# Sequence changes in a nanobody designed against Rof

The target is the bacterial transcriptional antiterminator Rof: MVKEADGYQPIDCALHDELLARATLRRPVELSYLDEANEERTVRGRIVDVFARDRAEYLRLEGGLEVRLDKLTRLDGEKVR

Starting nanobody, numbered sequentially along the chain: QVQLVESGGGLVQAGGSLRLSCAASGISFSILTMAWYRQDPGKQRALVARIGLGGFADYDDSVKGRFTISRDNAKNTVHLQMNSLKPEDTAVYYCNATRLKGLAEYWGQGTQVTVSS

All structures and effects described here are model-based predictions, and none has been tested experimentally.

## Phenylalanine 56 to leucine and lysine 101 to serine

Predicted binding is greatly reduced relative to the parent sequence, initially the starting nanobody, which is retained. In the parent, Phe56 of CDR2 lies against target Val48, Asp49 and Arg60, while Lys101 of CDR3 forms a salt bridge with target Asp17. The mutant has no reliable pose, so neither change can be singled out.

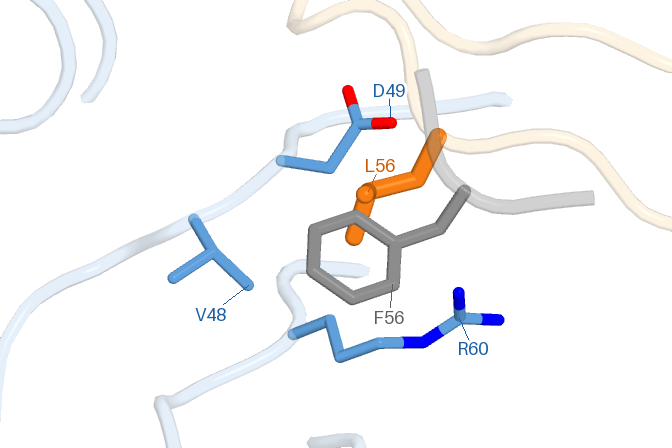
Phenylalanine 56 to leucine near target Val48, Asp49 and Arg60, with the old side chain gray, the new one orange and target residues blue. Here and below, any dashes link polar atoms that lie close in one sampled model; the description keeps to bonds found in a majority of the models.

## Phenylalanine 56 to leucine and threonine 98 to leucine

This mutant also underperforms severely in silico and is discarded. The parent's Thr98, in CDR3, rests on target Ala52, but the new contacts cannot be placed with confidence. Leu56 is common to both mutants so far, suggesting that it substitutes poorly for the flat aromatic ring.

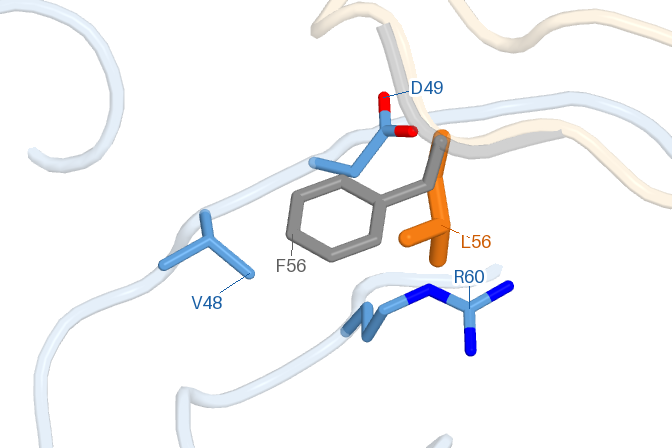
Phenylalanine 56 to leucine near target Val48, Asp49 and Arg60, with the mutant superimposed on the parent pose.

## Arginine 50 to lysine and lysine 101 to tyrosine

The pair is predicted to impair binding, and the parent stands. In CDR2, Lys50 withdraws from target Arg53, which Arg50 contacted despite their like charges. Tyr101 lies against target Cys13, His16 and Leu20 but replaces the salt bridge to Asp17 with a hydrogen bond. Binder Asp58 also loses its salt bridge to target Arg60, so weaker charge pairing may outweigh the added packing.

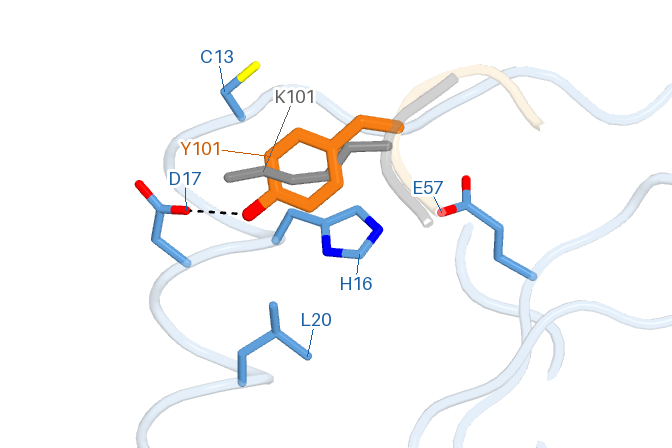
Lysine 101 to tyrosine among target Cys13, His16, Asp17, Leu20 and Glu57.

## Phenylalanine 29 to leucine and lysine 101 to serine

Predicted binding is greatly improved, and this mutant becomes the parent sequence. The pose shifts, and Ser101 hydrogen-bonds to the backbone of target Ile11 and Cys13, an approach probably eased by its short side chain. Binder Arg99 takes over the salt bridge to target Asp17 and packs against His16, while binder Leu100 leaves target His16, Val50 and Phe51 for Tyr8.

Position 29, in CDR1, makes no persistent target contact with either side chain, although an indirect contribution is possible. Ser101 fared badly alongside Leu56, which adds to the suspicion of that leucine.

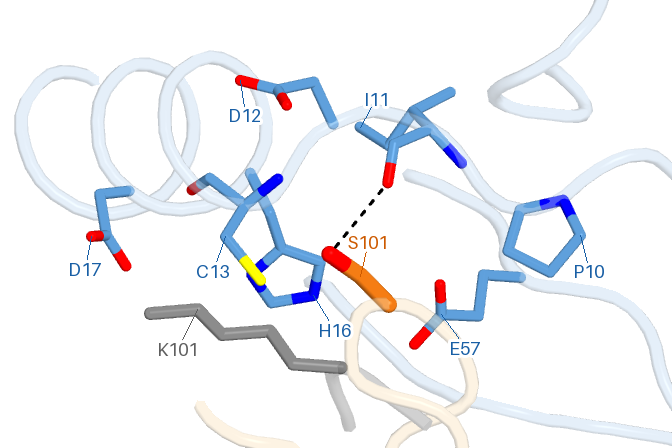
Lysine 101 to serine beside target Ile11, Asp12, Cys13, His16 and Asp17.

## Leucine 100 to phenylalanine and serine 101 to glycine

The modelled interface deteriorates sharply, and neither change is kept. Leu100 sits among target Tyr8, Pro10, Arg55, Ala56 and Glu57, whereas Phe100, in a shifted pose, turns toward His16, Val50, Phe51 and Leu69. Gly101 has no hydroxyl and loses the bonds to target Ile11 and Cys13, and binder Arg99 releases Asp17. The preceding CDR3 arrangement appears largely undone.

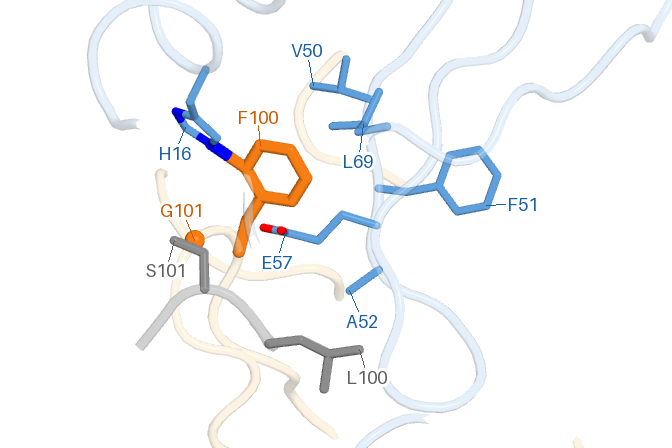
Leucine 100 to phenylalanine and serine 101 to glycine near target His16, Val50, Phe51 and Glu57, with the parent superimposed on the new pose.

## Glycine 54 to isoleucine and threonine 98 to leucine

This mutant outperforms the parent in silico and replaces it. In CDR2, Ile54 keeps the glycine's backbone hydrogen bond to target Asp49 and adds packing against Leu20, Ala23, Val48 and Asp49. Binder Gly55 also gains a backbone bond to Asp49. Leu98 simply continues the contact with target Ala52, so covering the largely nonpolar patch between helix and strand is the likelier source of the gain.

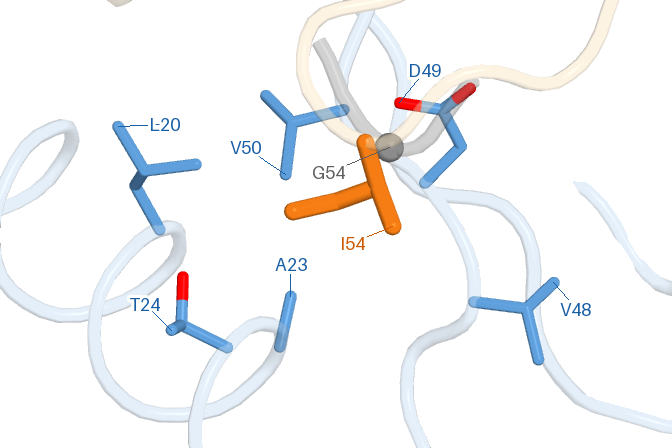
Glycine 54 to isoleucine among target Leu20, Ala23, Val48 and Asp49.

## Arginine 50 to serine and phenylalanine 56 to valine

Predicted binding is essentially unchanged, and the parent is retained. Ser50 gives up the contact with target Arg53, along with its charge repulsion. Val56 loses target Arg60 but keeps its packing and backbone bond to Asp49. The effects may offset each other, but a ring at position 56 is dispensable in this background, leaving the earlier Leu56 results unexplained.

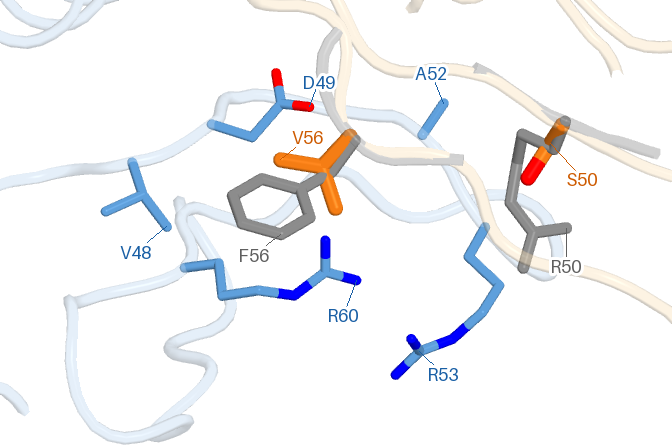
Phenylalanine 56 to valine and arginine 50 to serine near target Asp49, Arg53 and Arg60.

## Isoleucine 54 to leucine and leucine 100 to phenylalanine

These changes are predicted to impair binding severely and are dropped. Leu54 preserves the isoleucine's contacts except that with target Val48. Phe100 again leaves target Tyr8 and Pro10 for Val50 and Phe51, while binder Arg99 loses Asp17 and Ser101 loses its bond to Ile11. The recurrence implicates the ring, even with serine still beside it.

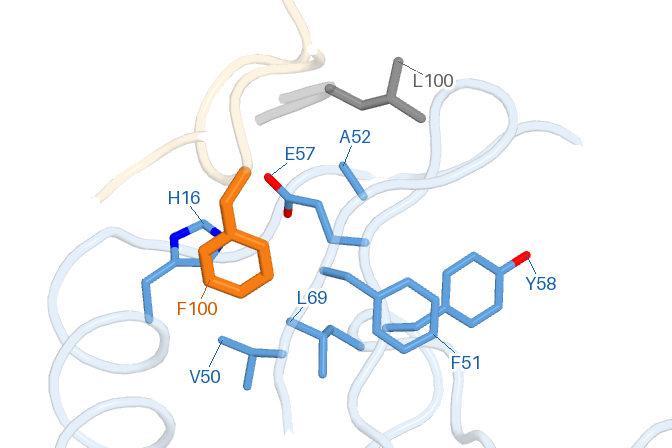
Leucine 100 to phenylalanine near target His16, Val50, Phe51 and Leu69, with the parent superimposed on the new pose.

## Glycine 52 to aspartate and serine 101 to glutamine

The mutant underperforms by a wide margin in silico and is not adopted. No dependable pose emerges, so explanations are tentative. Gly52, in CDR2, only grazes target Asp49, Val50 and Phe51, where an aspartate could crowd the strand and repel Asp49. Glutamine may be too long to reproduce the serine's bonds to the backbone of target Ile11, Asp12 and Cys13.

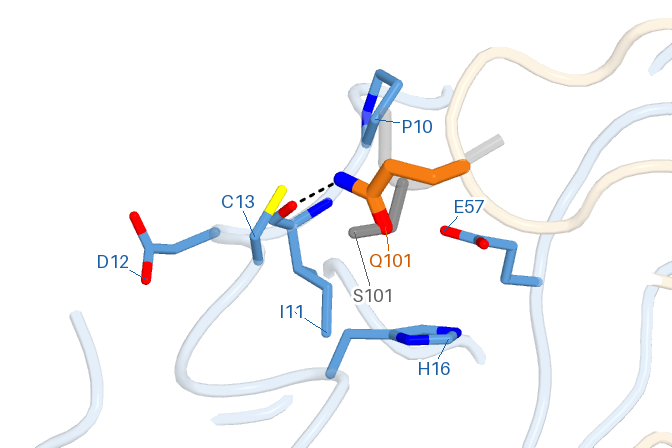
Serine 101 to glutamine beside target Ile11, Asp12, Cys13 and His16.

## Serine 30 to alanine and leucine 100 to aspartate

Predicted binding is strongly reduced, so the parent remains. Position 30, in CDR1, loses only a marginal contact with target Leu20. Asp100 abandons the leucine's site and touches only target His16, and the Arg99 salt bridge disappears. A carboxylate is plausibly ill-suited to a site offering nonpolar packing next to the acidic target Glu57.

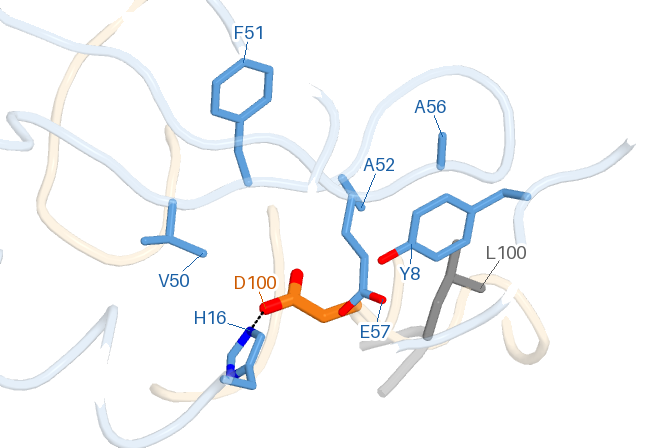
Leucine 100 to aspartate near target Tyr8, His16, Ala56 and Glu57.

## Leucine 98 to aspartate and serine 101 to histidine

The modelled interface deteriorates markedly, and the mutant is set aside. Asp98 still touches target Ala52, now placing a charge against a methyl group. The bulkier His101 rests on target Cys13 without the serine's bonds to Ile11, Asp12 and Cys13. Binder Arg99 loses Asp17 and Leu100 loses Tyr8, suggesting that these CDR3 contacts depend on one another.

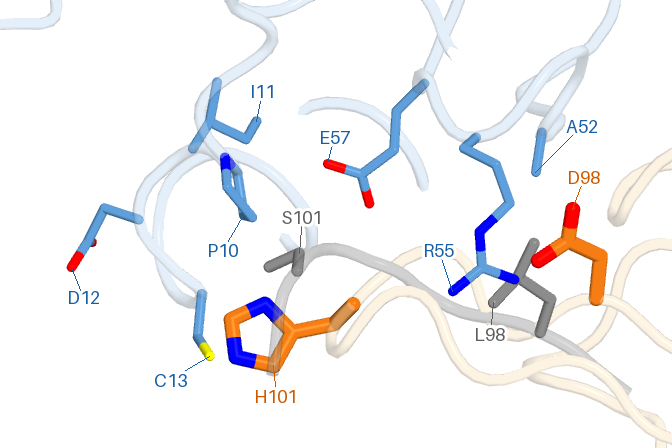
Serine 101 to histidine and leucine 98 to aspartate near target Ile11, Cys13 and Ala52.

## Leucine 98 to glutamate and arginine 99 to leucine

Here too predicted binding is much reduced, and the parent is kept. Glu98 stays on target Ala52 and adds a hydrogen bond to the backbone of Arg55. Leu99, however, cannot form the arginine's salt bridge to target Asp17 and also leaves His16. That loss probably matters, as may a new approach of binder Asp58 to the like-charged target Glu66.

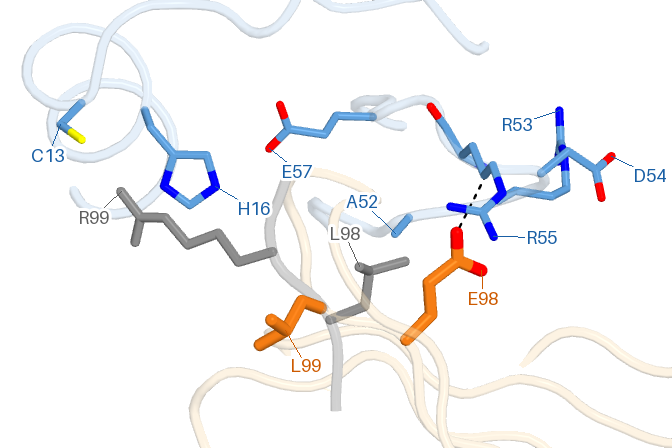
Leucine 98 to glutamate and arginine 99 to leucine near target His16, Ala52 and Arg55.

## Leucine 53 to phenylalanine and serine 101 to arginine

This combination is predicted to impair binding greatly and is not carried forward. The parent's Leu53, in CDR2, touches target Leu20 and hydrogen-bonds through its backbone to Asp49 and Val50. Enlarging both it and Ser101 could crowd closely fitted sites, but without a credible pose the cause is unresolved.

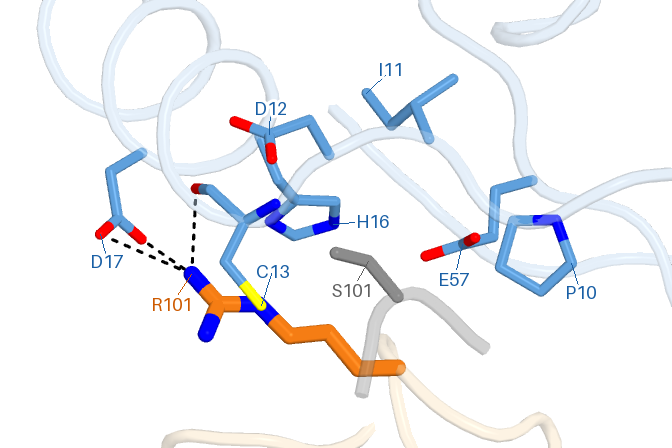
Serine 101 to arginine beside target Ile11, Asp12, Cys13 and Asp17.

## Isoleucine 54 to phenylalanine and alanine 104 to leucine

The modelled interface improves, making this mutant the new parent sequence. Phe54 retains target Leu20, Ala23 and Asp49 and exchanges Val48 for Thr24, reaching further along the helix. Position 104, in CDR3, has no lasting target contact before or after. Broader helix coverage may explain the gain, which comes despite binder Asp58 losing its salt bridge to target Arg60.

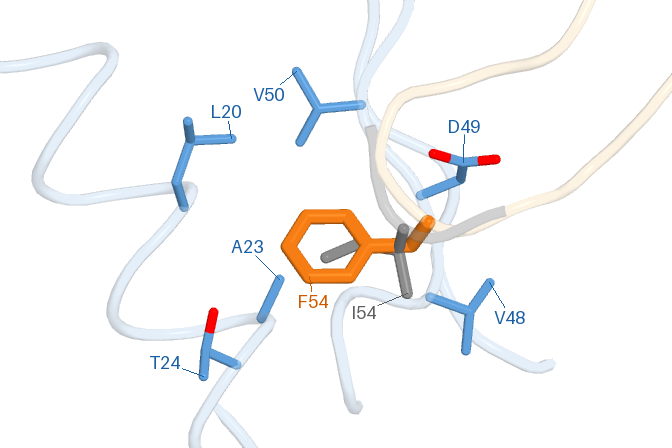
Isoleucine 54 to phenylalanine among target Leu20, Ala23, Thr24 and Asp49.

## Phenylalanine 54 to asparagine and glutamate 105 to glutamine

In silico, the mutant underperforms substantially, and the parent stays. Asn54 hydrogen-bonds to the backbone of target Ala23 and Val48 but gives up Leu20 and Thr24. In CDR3, neutral Gln105 loses the glutamate's salt bridge to target Arg55. The new polar bonds apparently cannot offset the lost packing and charge pairing.

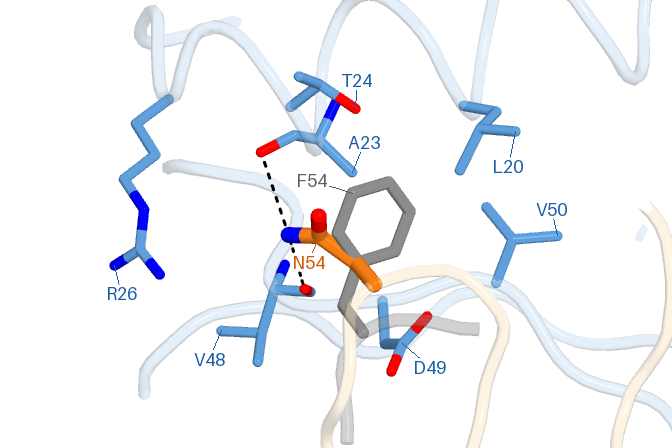
Phenylalanine 54 to asparagine near target Leu20, Ala23, Thr24 and Val48.

## Phenylalanine 54 to isoleucine and leucine 100 to tryptophan

Predicted binding is reduced, and both changes are discarded. Ile54 again contacts target Val48 instead of Thr24. Trp100 stays against target Arg55, Ala56 and Glu57 and bonds to the backbone of Asp54, but loses Tyr8 and Pro10. Either the reversal at position 54 or a poorer fit of the indole could account for the decline.

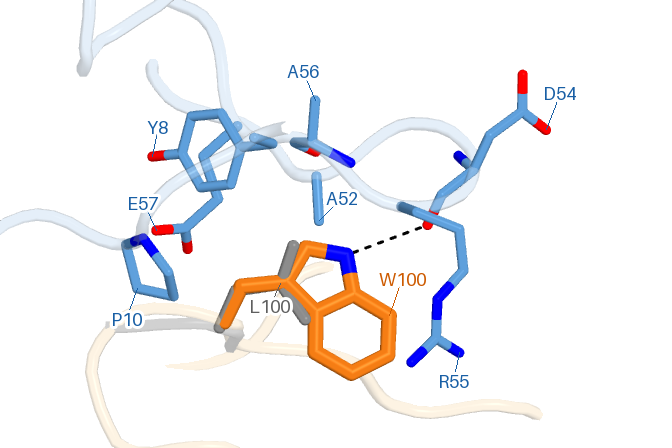
Leucine 100 to tryptophan near target Tyr8, Pro10, Asp54 and Arg55.

## Leucine 53 to isoleucine and phenylalanine 54 to methionine

Predicted binding is about the same, and the parent is not replaced. Ile53 reproduces the leucine's packing on target Leu20 and Val50 and its backbone bonds. Met54 covers target Leu20 and Ala23, trading Thr24 for Val48. Both sites seem to tolerate alternative hydrophobic shapes.

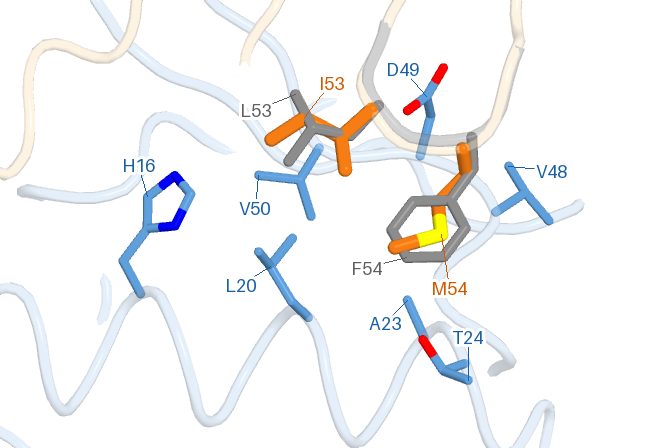
Phenylalanine 54 to methionine and leucine 53 to isoleucine near target Leu20, Ala23 and Val50.

## Leucine 53 to tyrosine and serine 101 to asparagine

The modelled interface deteriorates greatly, and the parent is retained. Tyr53 keeps the leucine's contacts and adds target His16 and a hydrogen bond to Glu57. Asn101 keeps only its packing on target His16, losing the serine's hydrogen bonds. Binder Thr33, in CDR1, also loses its packing on target Phe51 and Ala52. These losses appear to outweigh the tyrosine's additions.

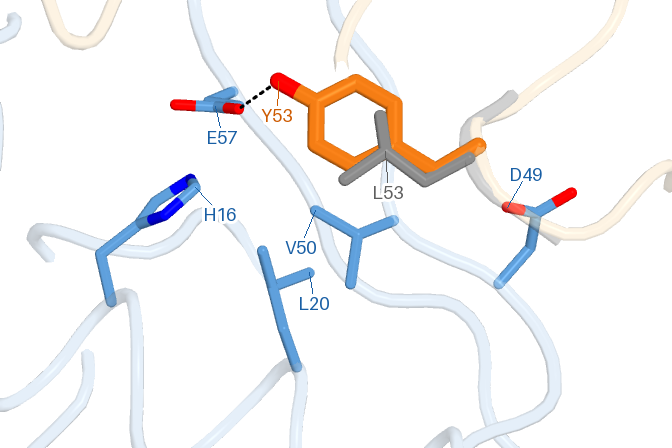
Leucine 53 to tyrosine among target His16, Leu20, Val50 and Glu57.

## Final design and target preferences

The best design carries phenylalanine 29 to leucine, glycine 54 to phenylalanine, threonine 98 to leucine, lysine 101 to serine and alanine 104 to leucine. Its interface is confidently modelled, and predicted binding is greatly improved over the start.

Final sequence: QVQLVESGGGLVQAGGSLRLSCAASGISLSILTMAWYRQDPGKQRALVARIGLFGFADYDDSVKGRFTISRDNAKNTVHLQMNSLKPEDTAVYYCNALRLSGLLEYWGQGTQVTVSS

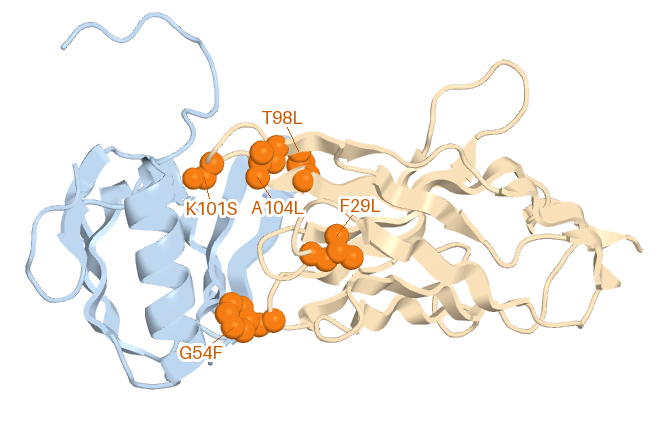
The final complex, with the target pale blue, the binder pale orange and side chains that differ from the start as orange spheres.

Because changes were made in pairs, individual preferences are inferred. In CDR2, the predictions favor backbone hydrogen bonds from positions 53 to 56 to the target strand at Asp49 and Val50. They favor leucine or isoleucine at 53 and a sizeable hydrophobic residue, such as phenylalanine or methionine, at 54 to cover target Leu20 and Ala23. Binder Thr33 and Leu98 cover target Ala52.

In CDR3, the predictions favor arginine at 99 for target His16 and Asp17, leucine at 100 against Tyr8 and Pro10, serine at 101 for the backbone of Ile11 to Cys13, and glutamate at 105 for Arg55. They argue against acidic residues at 52, 98 or 100, aromatic rings at 53 or 100, asparagine at 54, leucine at 56, and either glycine or larger side chains at 101.